The target is the delta subunit of DNA-directed RNA polymerase from Spiroplasma, possibly a single domain of it.

Target sequence, numbered from 1: MQNETLIEIAYSFLCKKEKSSFNEIWTHVKKQCNISKENEEKFAGELYTGMILNANFFLKNDKFWYKRSEVSLEEIKEQLTRVEIPSNKEDE

Starting binder, a nanobody, also numbered straight through from 1: QVQLVESGGGSVQAGGSLRLSCAASGQTLGISLYGWFRQAPGKEREGVAALWEALDRTYYADSVKGRFTVSLDNAKNTVYLQMNSLKPEDTALYYCAAGVRLSGDPLSPERYAYWGQGTQVTVSA

Computed backbone of the complex, before any changes:
């Protein structure tokens, strides 16, 4: 089973909801994939990282995950303006 | 990109309690792992407690289990370490750390990208 399969199952679950915590998504994915206890940390970490990098998922400041297509441009802009801007610390 | 500022350190007699705080600021979105580490003079830095926020899962070194509790206030982006039944061997500089990924030992310092400056805890006999 590859990270793509975990991501697809996670997205399918999120599509049934307005928003979801990572814990809810992970609990569903773990059950669907019958992931053993010794592999939980590995696959949960891979899923979390995959969700951060995947364009279909959006993590809001309330720590819930949303479908990116359902987040307005105004909400995205508002969230970006509330975050401290670190780019000045990466001067090259 | 993330700044961590510890507070709450100090001196206390054995058997006492202290609560450390770690305020996180900056680009904290996506931070999912917080850890507390400590370093006594002449010793290597060791993991004390960790919290994987996304799964609400905690981890403790055997030496502190039952005495220390890690927690997070998401509204304040502040991580706490409640230290009870303190012993002289708990004397150390305590560091807060933060990371994004969780693979490997959450009490291992290489899991963490961001570190605070530390707060001193001194426990007298």
């Amino acid at each position: 089973m590859q990270n793509e399969t975990l991501i697809e199952i996670a997205y399918s679950f999120l599509c049934k909801k307005e928003k979801s915590s990572f814990n809810e998504i992970w609990t569903h994915v773990k059950k669907q994939c019958n992931i053993s206890k010794e592999n939980e940390e590995k696959f949960a970490g891979e899923l979390y990282t995959g969700m951060i990098l995947n364009a279909n998922f959006f993590l809001k400041n309330d720590k819930f995950w949303y479908k990116r297509s359902e987040v307005s441009l105004e909400e995205i802009k508002e969230q970006l303006t509330r975050v401290e801007i670190p780019s000045n610390k990466e001067d090259e | 990109q993330v700044q961590l500022v510890e507070s709450g350190g100090g001196s206390v007699q054995a058997g006492g309690s202290l609560r450390l705080s770690c305020a996180a600021s900056g680009q904290t979105l996506g931070i999912s792992l917080y850890g507390w580490f400590r370093q006594a003079p002449g010793k290597e830095r060791e993991g004390v407690a960790a919290l994987w926020e996304a799964l609400d899962r905690t981890y403790y070194a055997d030496s502190v289990k039952g005495r220390f509790t890690v927690s997070l206030d998401n509204a304040k982006n502040t991580v706490y370490l409640q230290m009870n039944s303190l012993k002289p061997e708990d004397t150390a500089l305590y560091y807060c750390a933060a990371g994004v990924r969780l693979s490997g030992d959450p009490l291992s310092p290489e899991r963490y990208a961001y570190w605070g400056q530390g707060t001193q805890v001194t426990v007298s006999a």

Every structure and every binding outcome here is a computer prediction; none comes from a laboratory measurement.

## Design 1: L29A, G30A

Problem: The parent sequence is always the best design so far, which at this point is the starting nanobody. Two neighbours in its first binding loop, CDR1, become alanine. Characterise the predicted binding outcome of L29A with G30A.

Solution: Improved binding, by prediction, so both swaps join the parent sequence. L29 lies against the target's L59, K60 and Q79; A29 instead rests on N61, and its backbone hydrogen-bonds to K63. Position 30 gives up a backbone hydrogen bond to the target's Y48. Elsewhere, binder R101 forms a salt bridge with target E41, which may help. The two swaps cannot be judged separately.

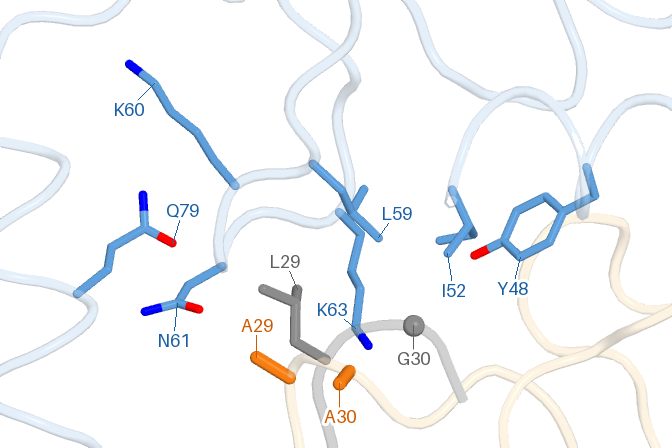
L29A and G30A near the target's Y48, L59, N61 and K63, with old side chains gray, new ones orange and target residues blue. Dashes in these pictures mark polar contacts in a single prediction; some don't hold up in repeat predictions, and the text doesn't count them.

## Design 2: A54L

Problem: Position 54 sits in CDR2, the second binding loop. Could you give your best estimate of whether A54L strengthens, weakens or preserves binding to the target?

Solution: Strengthens, by this estimate, and L54 is carried forward. Both A54 and L54 sit against the target's F22 and Y48, but leucine brings more greasy surface to those two aromatic residues, a likely reason for the gain. The pose also shifts: the backbone of A30 now hydrogen-bonds to Y48, while those of A29 and I31 lose their bonds to K63.

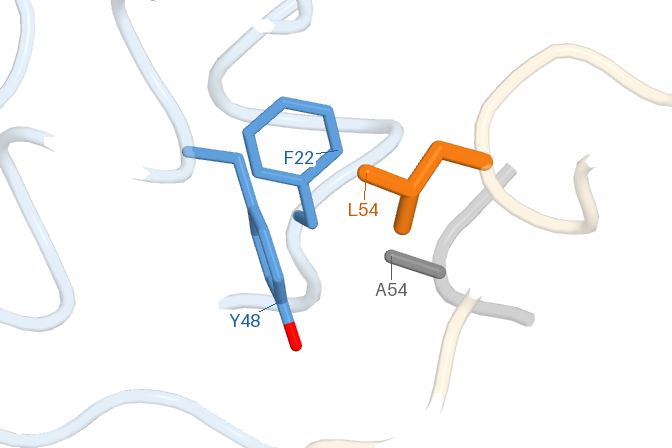
A54L beside the target's F22 and Y48.

## Design 3: I31L, L102R, E110S

Problem: One swap falls in CDR1 and two in CDR3, the third binding loop. Would it be possible to say how predicted binding shifts, if at all, with I31L, L102R and E110S together?

Solution: It shifts upward, by prediction, and all three swaps enter the parent sequence. Position 31 makes only slight contact with target K63 either way, and position 110 has no steady contact before or after. L102 leans on target E41, whereas R102 reaches E46 and T49. That longer reach is a plausible contributor, but the pose moves too, bringing binder L55 and R57 against E41 and V100 against Y48. No single swap can take the credit.

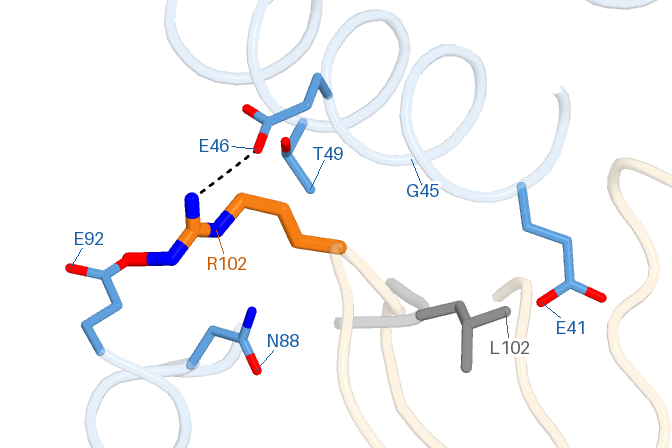
L102R near the target's E41, E46 and T49.

## Design 4: A29E

Problem: Alanine 29 in CDR1 becomes glutamate. Does A29E cost us anything in predicted binding to the target?

Solution: Yes, some binding is predicted to be lost, and the parent sequence keeps A29. A29 touches the target's L59; E29 touches L59 and N61, so contact at the site does not shrink. One possible cost is placing a negative charge beside greasy L59. Binder R111 also loses its packing against D91, but the contacts alone do not settle the matter.

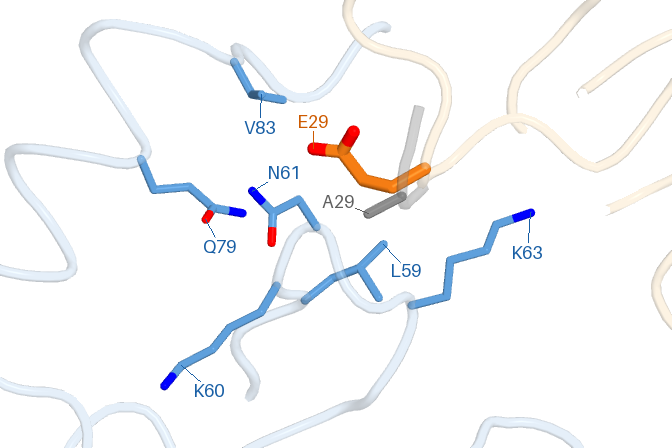
A29E near the target's L59, K60, N61 and K63.

## Design 5: L54F, R111Y

Problem: This design pairs a CDR2 swap with one in CDR3. How do L54F and R111Y look for predicted binding?

Solution: Poor; predicted binding deteriorates greatly, and neither swap is kept. F54 still meets the target's F22 and Y48. R111 forms a salt bridge with target D91, while Y111 rests on N88 instead. Nearby, binder L55 loses A44 and R102 loses E46. The larger phenylalanine may disturb these neighbours, but the pair does not show which swap does the harm.

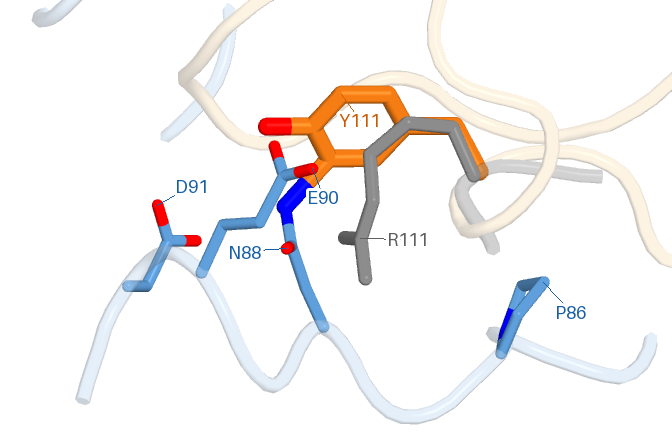
R111Y near the target's P86, N88, E90 and D91.

## Design 6: R111Q

Problem: Position 111 in CDR3 changes again, this time alone and to glutamine. What's the likely effect of R111Q on predicted binding?

Solution: Likely no real change; the parent sequence stays as it is. R111 packs against target D91 and pairs with its charge. Q111, which is uncharged, only grazes P86. Losing the salt bridge without a predicted penalty suggests that it contributes little here.

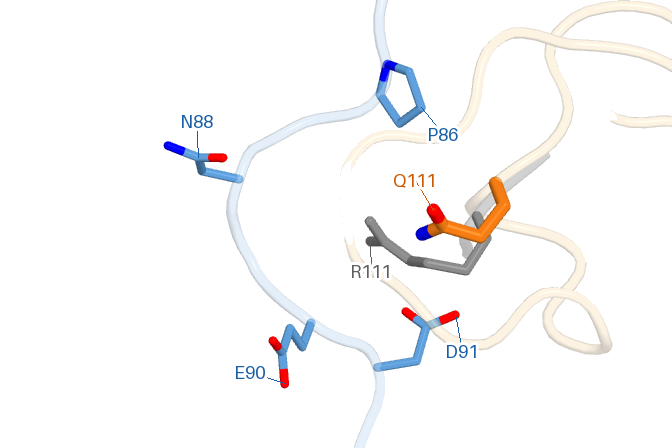
R111Q near the target's P86, N88, E90 and D91.

## Design 7: D105N

Problem: In CDR3, aspartate 105 becomes asparagine, which is similar in size but uncharged. Characterise the predicted binding outcome of D105N.

Solution: Unchanged binding, by prediction, and D105 remains in the parent sequence. Both side chains have only a glancing contact with the target's D91. Removing a negative charge near another negative charge might be expected to help, but the contact is probably too slight to matter.

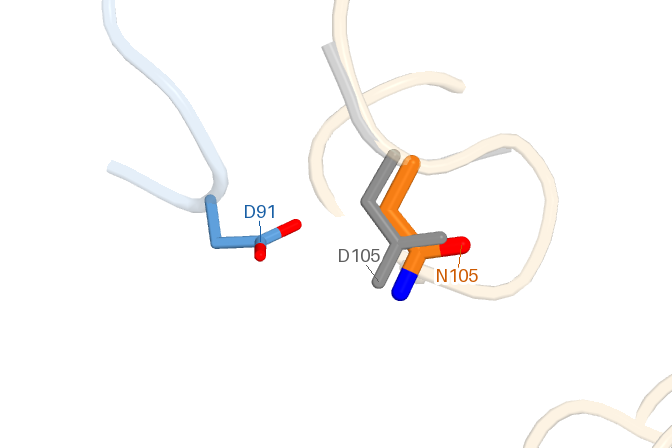
D105N near the target's D91.

## Design 8: A30L, D105G

Problem: A larger residue enters CDR1 while a side chain is removed from CDR3. Could you give your best estimate of whether A30L with D105G strengthens, weakens or preserves binding?

Solution: Weakens it severely, by this estimate, so the parent sequence is unchanged. The backbone of A30 hydrogen-bonds to target Y48; L30 gives that up and packs on I52. G105 has no steady contact. The pose shifts, and binder R57 and Y59 lose their packing on E41, as V100 does on Y48. Leucine's bulk may force the move, though D105G is not ruled out as a factor.

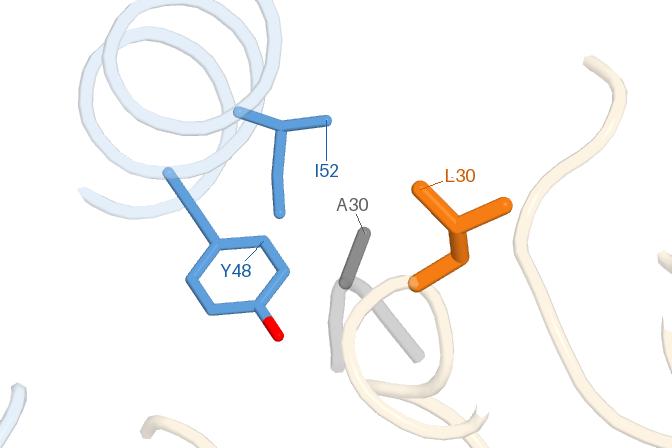
A30L near the target's Y48 and I52, with the old binder laid onto the new pose.

## Design 9: Q27R, A29V, R102Y

Problem: Two CDR1 swaps are combined with one in CDR3. Would it be possible to say how predicted binding shifts, if at all, with Q27R, A29V and R102Y?

Solution: It shifts downward, by prediction, and none of the three is kept. Q27 packs on target T81, while R27 has only loose contacts. V29 keeps L59 and adds N61. R102 gives way to Y102, which trades E46 and T49 for a hydrogen bond to E41. The pose also changes, costing binder E53 its salt bridge with K63 and V100 its contacts with Y48 and I52. Those losses may outweigh the new bond.

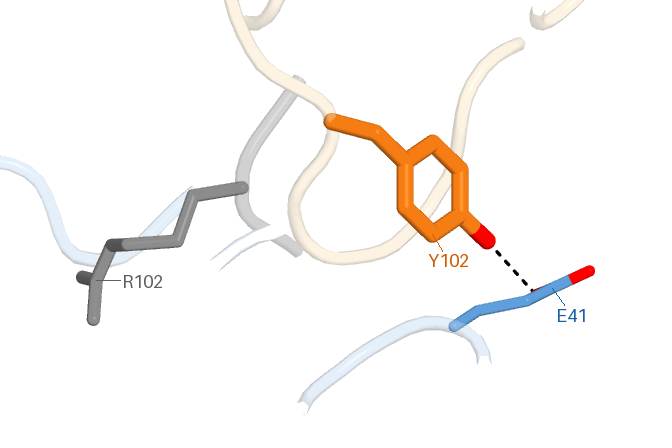
R102Y near the target's E41, with the old binder laid onto the new pose.

## Design 10: L54N, L55Y, V100F

Problem: Two neighbours in CDR2 and one CDR3 residue all change. Does the combination of L54N, L55Y and V100F cost us anything in predicted binding?

Solution: Yes, a great deal of binding is predicted to be lost, and the parent sequence stands. In it, L54 meets target F22 and Y48, L55 meets W26, E40, E41 and A44, and V100 meets Y48 and I52. The model cannot place this variant reliably, so its new contacts are unreadable. Polar N54 is a plausible misfit beside F22, but the swaps are not separated.

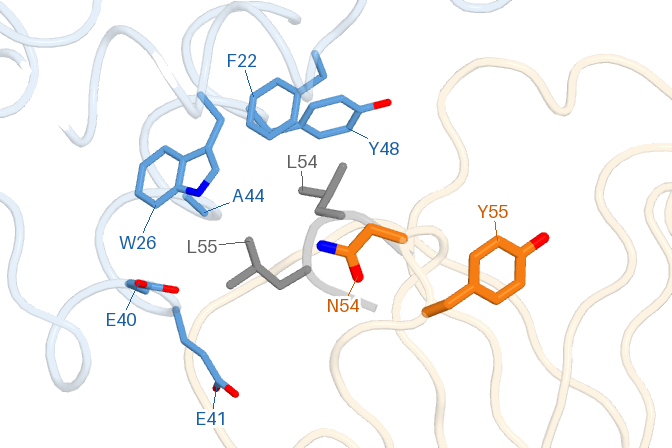
L54N and L55Y near the target's F22, W26, A44 and Y48, with the variant laid onto the earlier design's pose.

## Design 11: L54D, L55V

Problem: The same CDR2 pair changes to aspartate and valine. How do L54D and L55V look for predicted binding?

Solution: Poor; a large loss is predicted, and both leucines stay. L54 packs on the target's F22 and Y48, and L55 on W26, E40, E41 and A44. Again the model offers no dependable placement for the variant. A charged D54 probably suits this greasy patch badly, and V55 is shorter than leucine, but their shares of the loss are unknown.

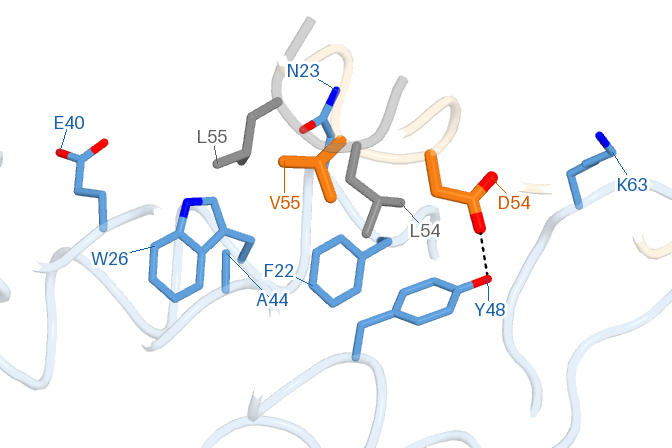
L54D and L55V near the target's F22, W26, A44 and Y48.

## Design 12: Q27H, V100L, Y114K

Problem: One CDR1 swap joins two in CDR3. What's the likely effect of Q27H, V100L and Y114K on predicted binding?

Solution: Likely a large loss, so the parent sequence is kept. H27 gains something: its side chain hydrogen-bonds to the target backbone at R82 and V83. V100, however, packs on Y48 and I52, whereas L100 moves to I85. Position 114 has only slight contact before and after. Valine and leucine are both greasy, so size may matter more than polarity at 100, though three swaps are mixed here.

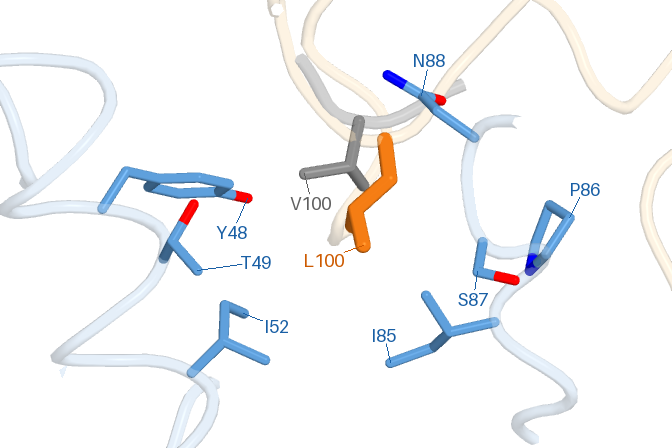
V100L near the target's Y48, I52, I85 and P86.

## Design 13: R102S, Y114F

Problem: Both swaps lie in CDR3, and one replaces a long side chain with a short one. Characterise the predicted binding outcome of R102S with Y114F.

Solution: Severely impaired binding, by prediction; neither swap is adopted. R102 packs on target E46 and T49, but S102 scarcely reaches T49. Y114 has a faint contact with E84, which F114 lacks. As the pose shifts, V100 leaves I52 and R111 loses its salt bridge with D91. Serine is probably too short for this spot, although Y114F may share the blame.

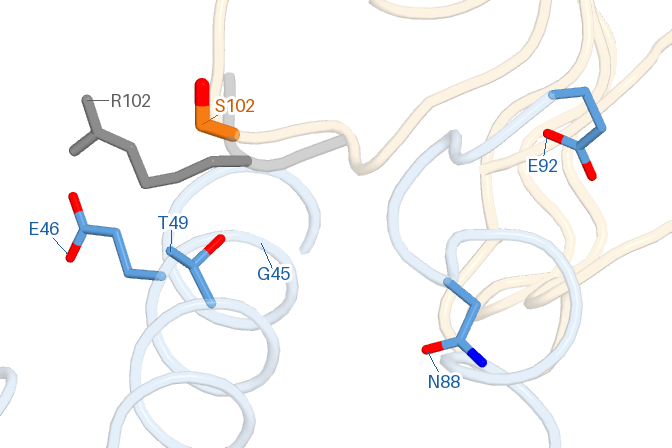
R102S near the target's G45, E46, T49 and N88.

## Design 14: A30T, S32N

Problem: Two small CDR1 residues become slightly larger, polar ones. Could you give your best estimate of whether A30T with S32N strengthens, weakens or preserves binding?

Solution: Preserves it, by this estimate, and the parent sequence is left alone. T30 keeps the backbone hydrogen bond to target Y48 and adds contact with L59, while N32 packs more firmly on Y48 than S32 does. Against that, A29 loses L59, W52 loses A44 and V100 loses I52. Gains and losses may roughly cancel.

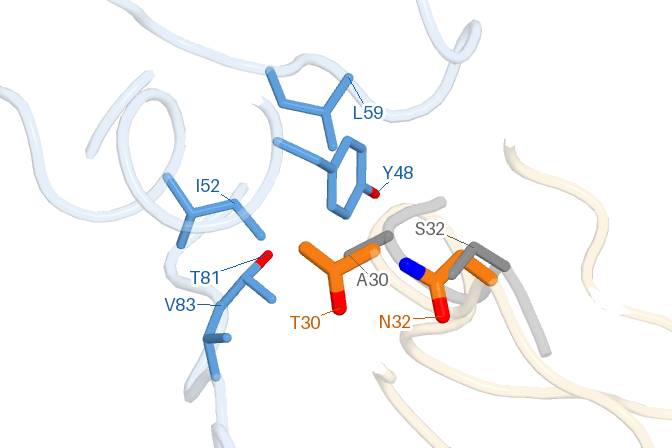
A30T and S32N near the target's Y48, I52 and L59.

## Design 15: Y59L

Problem: Tyrosine 59 in CDR2 becomes leucine, with nothing else altered. Would it be possible to say how predicted binding shifts, if at all, with Y59L?

Solution: It shifts sharply downward, by prediction, and Y59 stays. Y59 packs on target E41 and hydrogen-bonds to it; L59 has no steady contact. Leucine's side chain cannot form that bond, a likely root of the loss. The pose moves as well: binder R102 gains a salt bridge with E41, but R101 loses one.

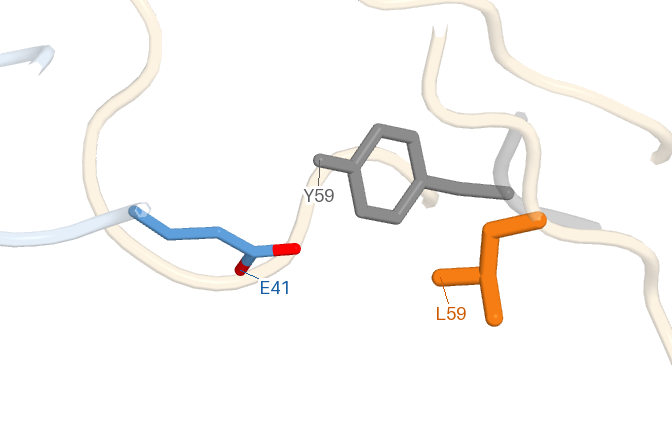
Y59L near the target's E41.

## Design 16: A29I, R57H, Y114F

Problem: Each of the three binding loops receives one swap. Does the set of A29I, R57H and Y114F cost us anything in predicted binding?

Solution: Yes, binding is predicted to be lost, and the parent sequence remains. I29 gains contact with target N61 and a backbone hydrogen bond to K63. R57 has salt bridges with E40 and E41; H57 keeps only a hydrogen bond and packing with E41. Histidine's weaker positive charge may be one cost, but V100 also leaves Y48, and the swaps are not separated.

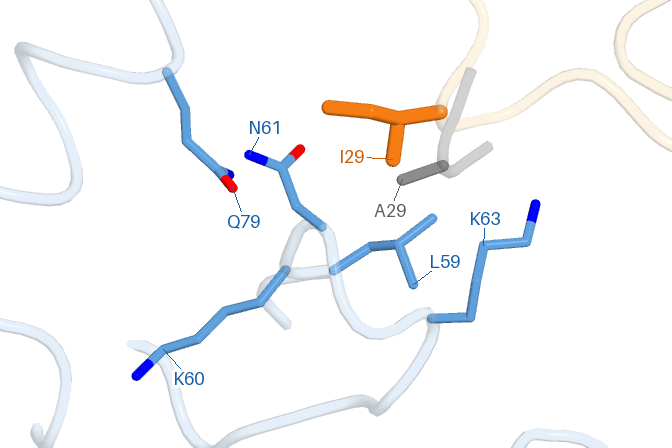
A29I near the target's L59, K60, N61 and K63.

## Design 17: R102E, R111T

Problem: Two CDR3 arginines go, one of them to a residue of opposite charge. How do R102E and R111T look for predicted binding?

Solution: Unremarkable, with predicted binding about the same, so the parent sequence holds. E102 still packs on target E46 and T49, despite sharing E46's negative charge. T111 loses the salt bridge with D91 and just brushes P86. Reach may count for more than charge at position 102, though the contacts do not fully explain why this pair is tolerated.

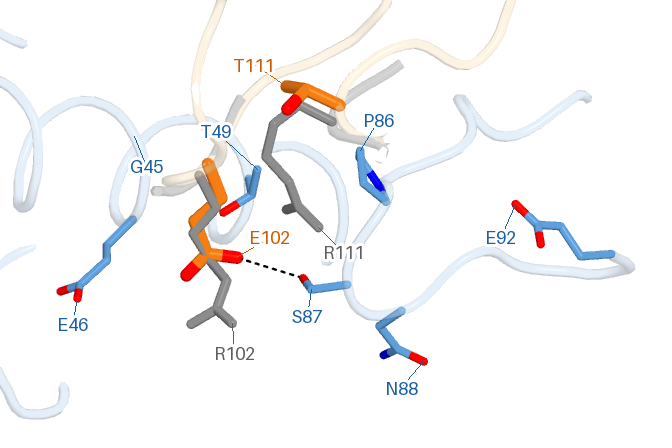
R102E and R111T near the target's E46, T49, P86 and N88.

## Design 18: W52L, Y59F, S103G

Problem: Two aromatic CDR2 residues and a small CDR3 residue change together. What's the likely effect of W52L, Y59F and S103G on predicted binding?

Solution: Likely a large loss; none is carried forward. W52 packs on target E41, A44 and G45, Y59 hydrogen-bonds to E41, and S103 lightly touches N88. The model gives no trustworthy placement for the variant. F59 lacks the hydroxyl group of tyrosine and L52 the broad ring of tryptophan, so either could plausibly hurt.

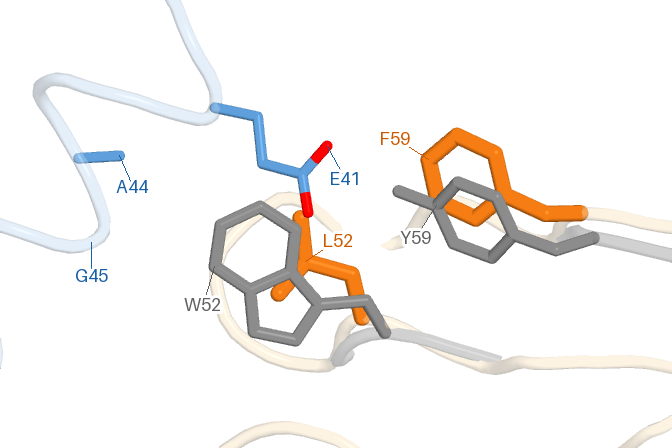
W52L and Y59F near the target's E41, A44 and G45.

## The best design

The best design is the parent sequence as it stood after Design 3, carrying L29A, G30A, I31L, A54L, L102R and E110S. It is predicted to bind far better than the starting nanobody, with moderate confidence in its interface.

Final binder sequence: QVQLVESGGGSVQAGGSLRLSCAASGQTAALSLYGWFRQAPGKEREGVAALWELLDRTYYADSVKGRFTVSLDNAKNTVYLQMNSLKPEDTALYYCAAGVRRSGDPLSPSRYAYWGQGTQVTVSA

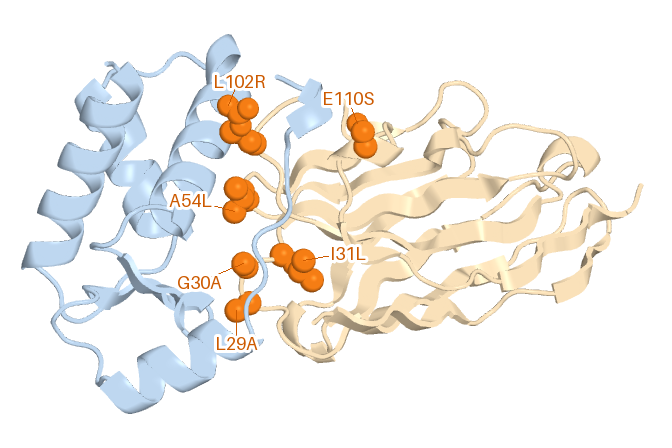
The whole final complex, with the target pale blue, the binder pale orange and the side chains that differ from the start shown as orange spheres.

## What this target wants from a binder

The predictions favor a greasy CDR2 tip. Leucine at 54 faces target F22 and Y48; alanine is weaker there, and designs with phenylalanine, asparagine or aspartate fall far behind, though always alongside other swaps. Leucine at 55 and tryptophan at 52 also look worth keeping, on similarly mixed evidence.

Around the target's acidic E40 and E41, the predictions favor tyrosine at 59, the clearest single-swap lesson, and probably arginine at 57. Valine at 100 seems to suit Y48 and I52. At 102, a side chain long enough to pack on E46 and T49 looks useful, and its charge seems less important.

In CDR1, small residues look safest at 29 and 30: glutamate at 29 is predicted to hurt, and larger greasy residues appear only in weaker combinations, while threonine at 30 is tolerated beside S32N. Positions 105 and 111 accept the loss of their charge, so the salt bridge to D91 is a poor place to look for gains. Above all, avoid putting polar or charged groups against F22, or giving up the contacts with E41.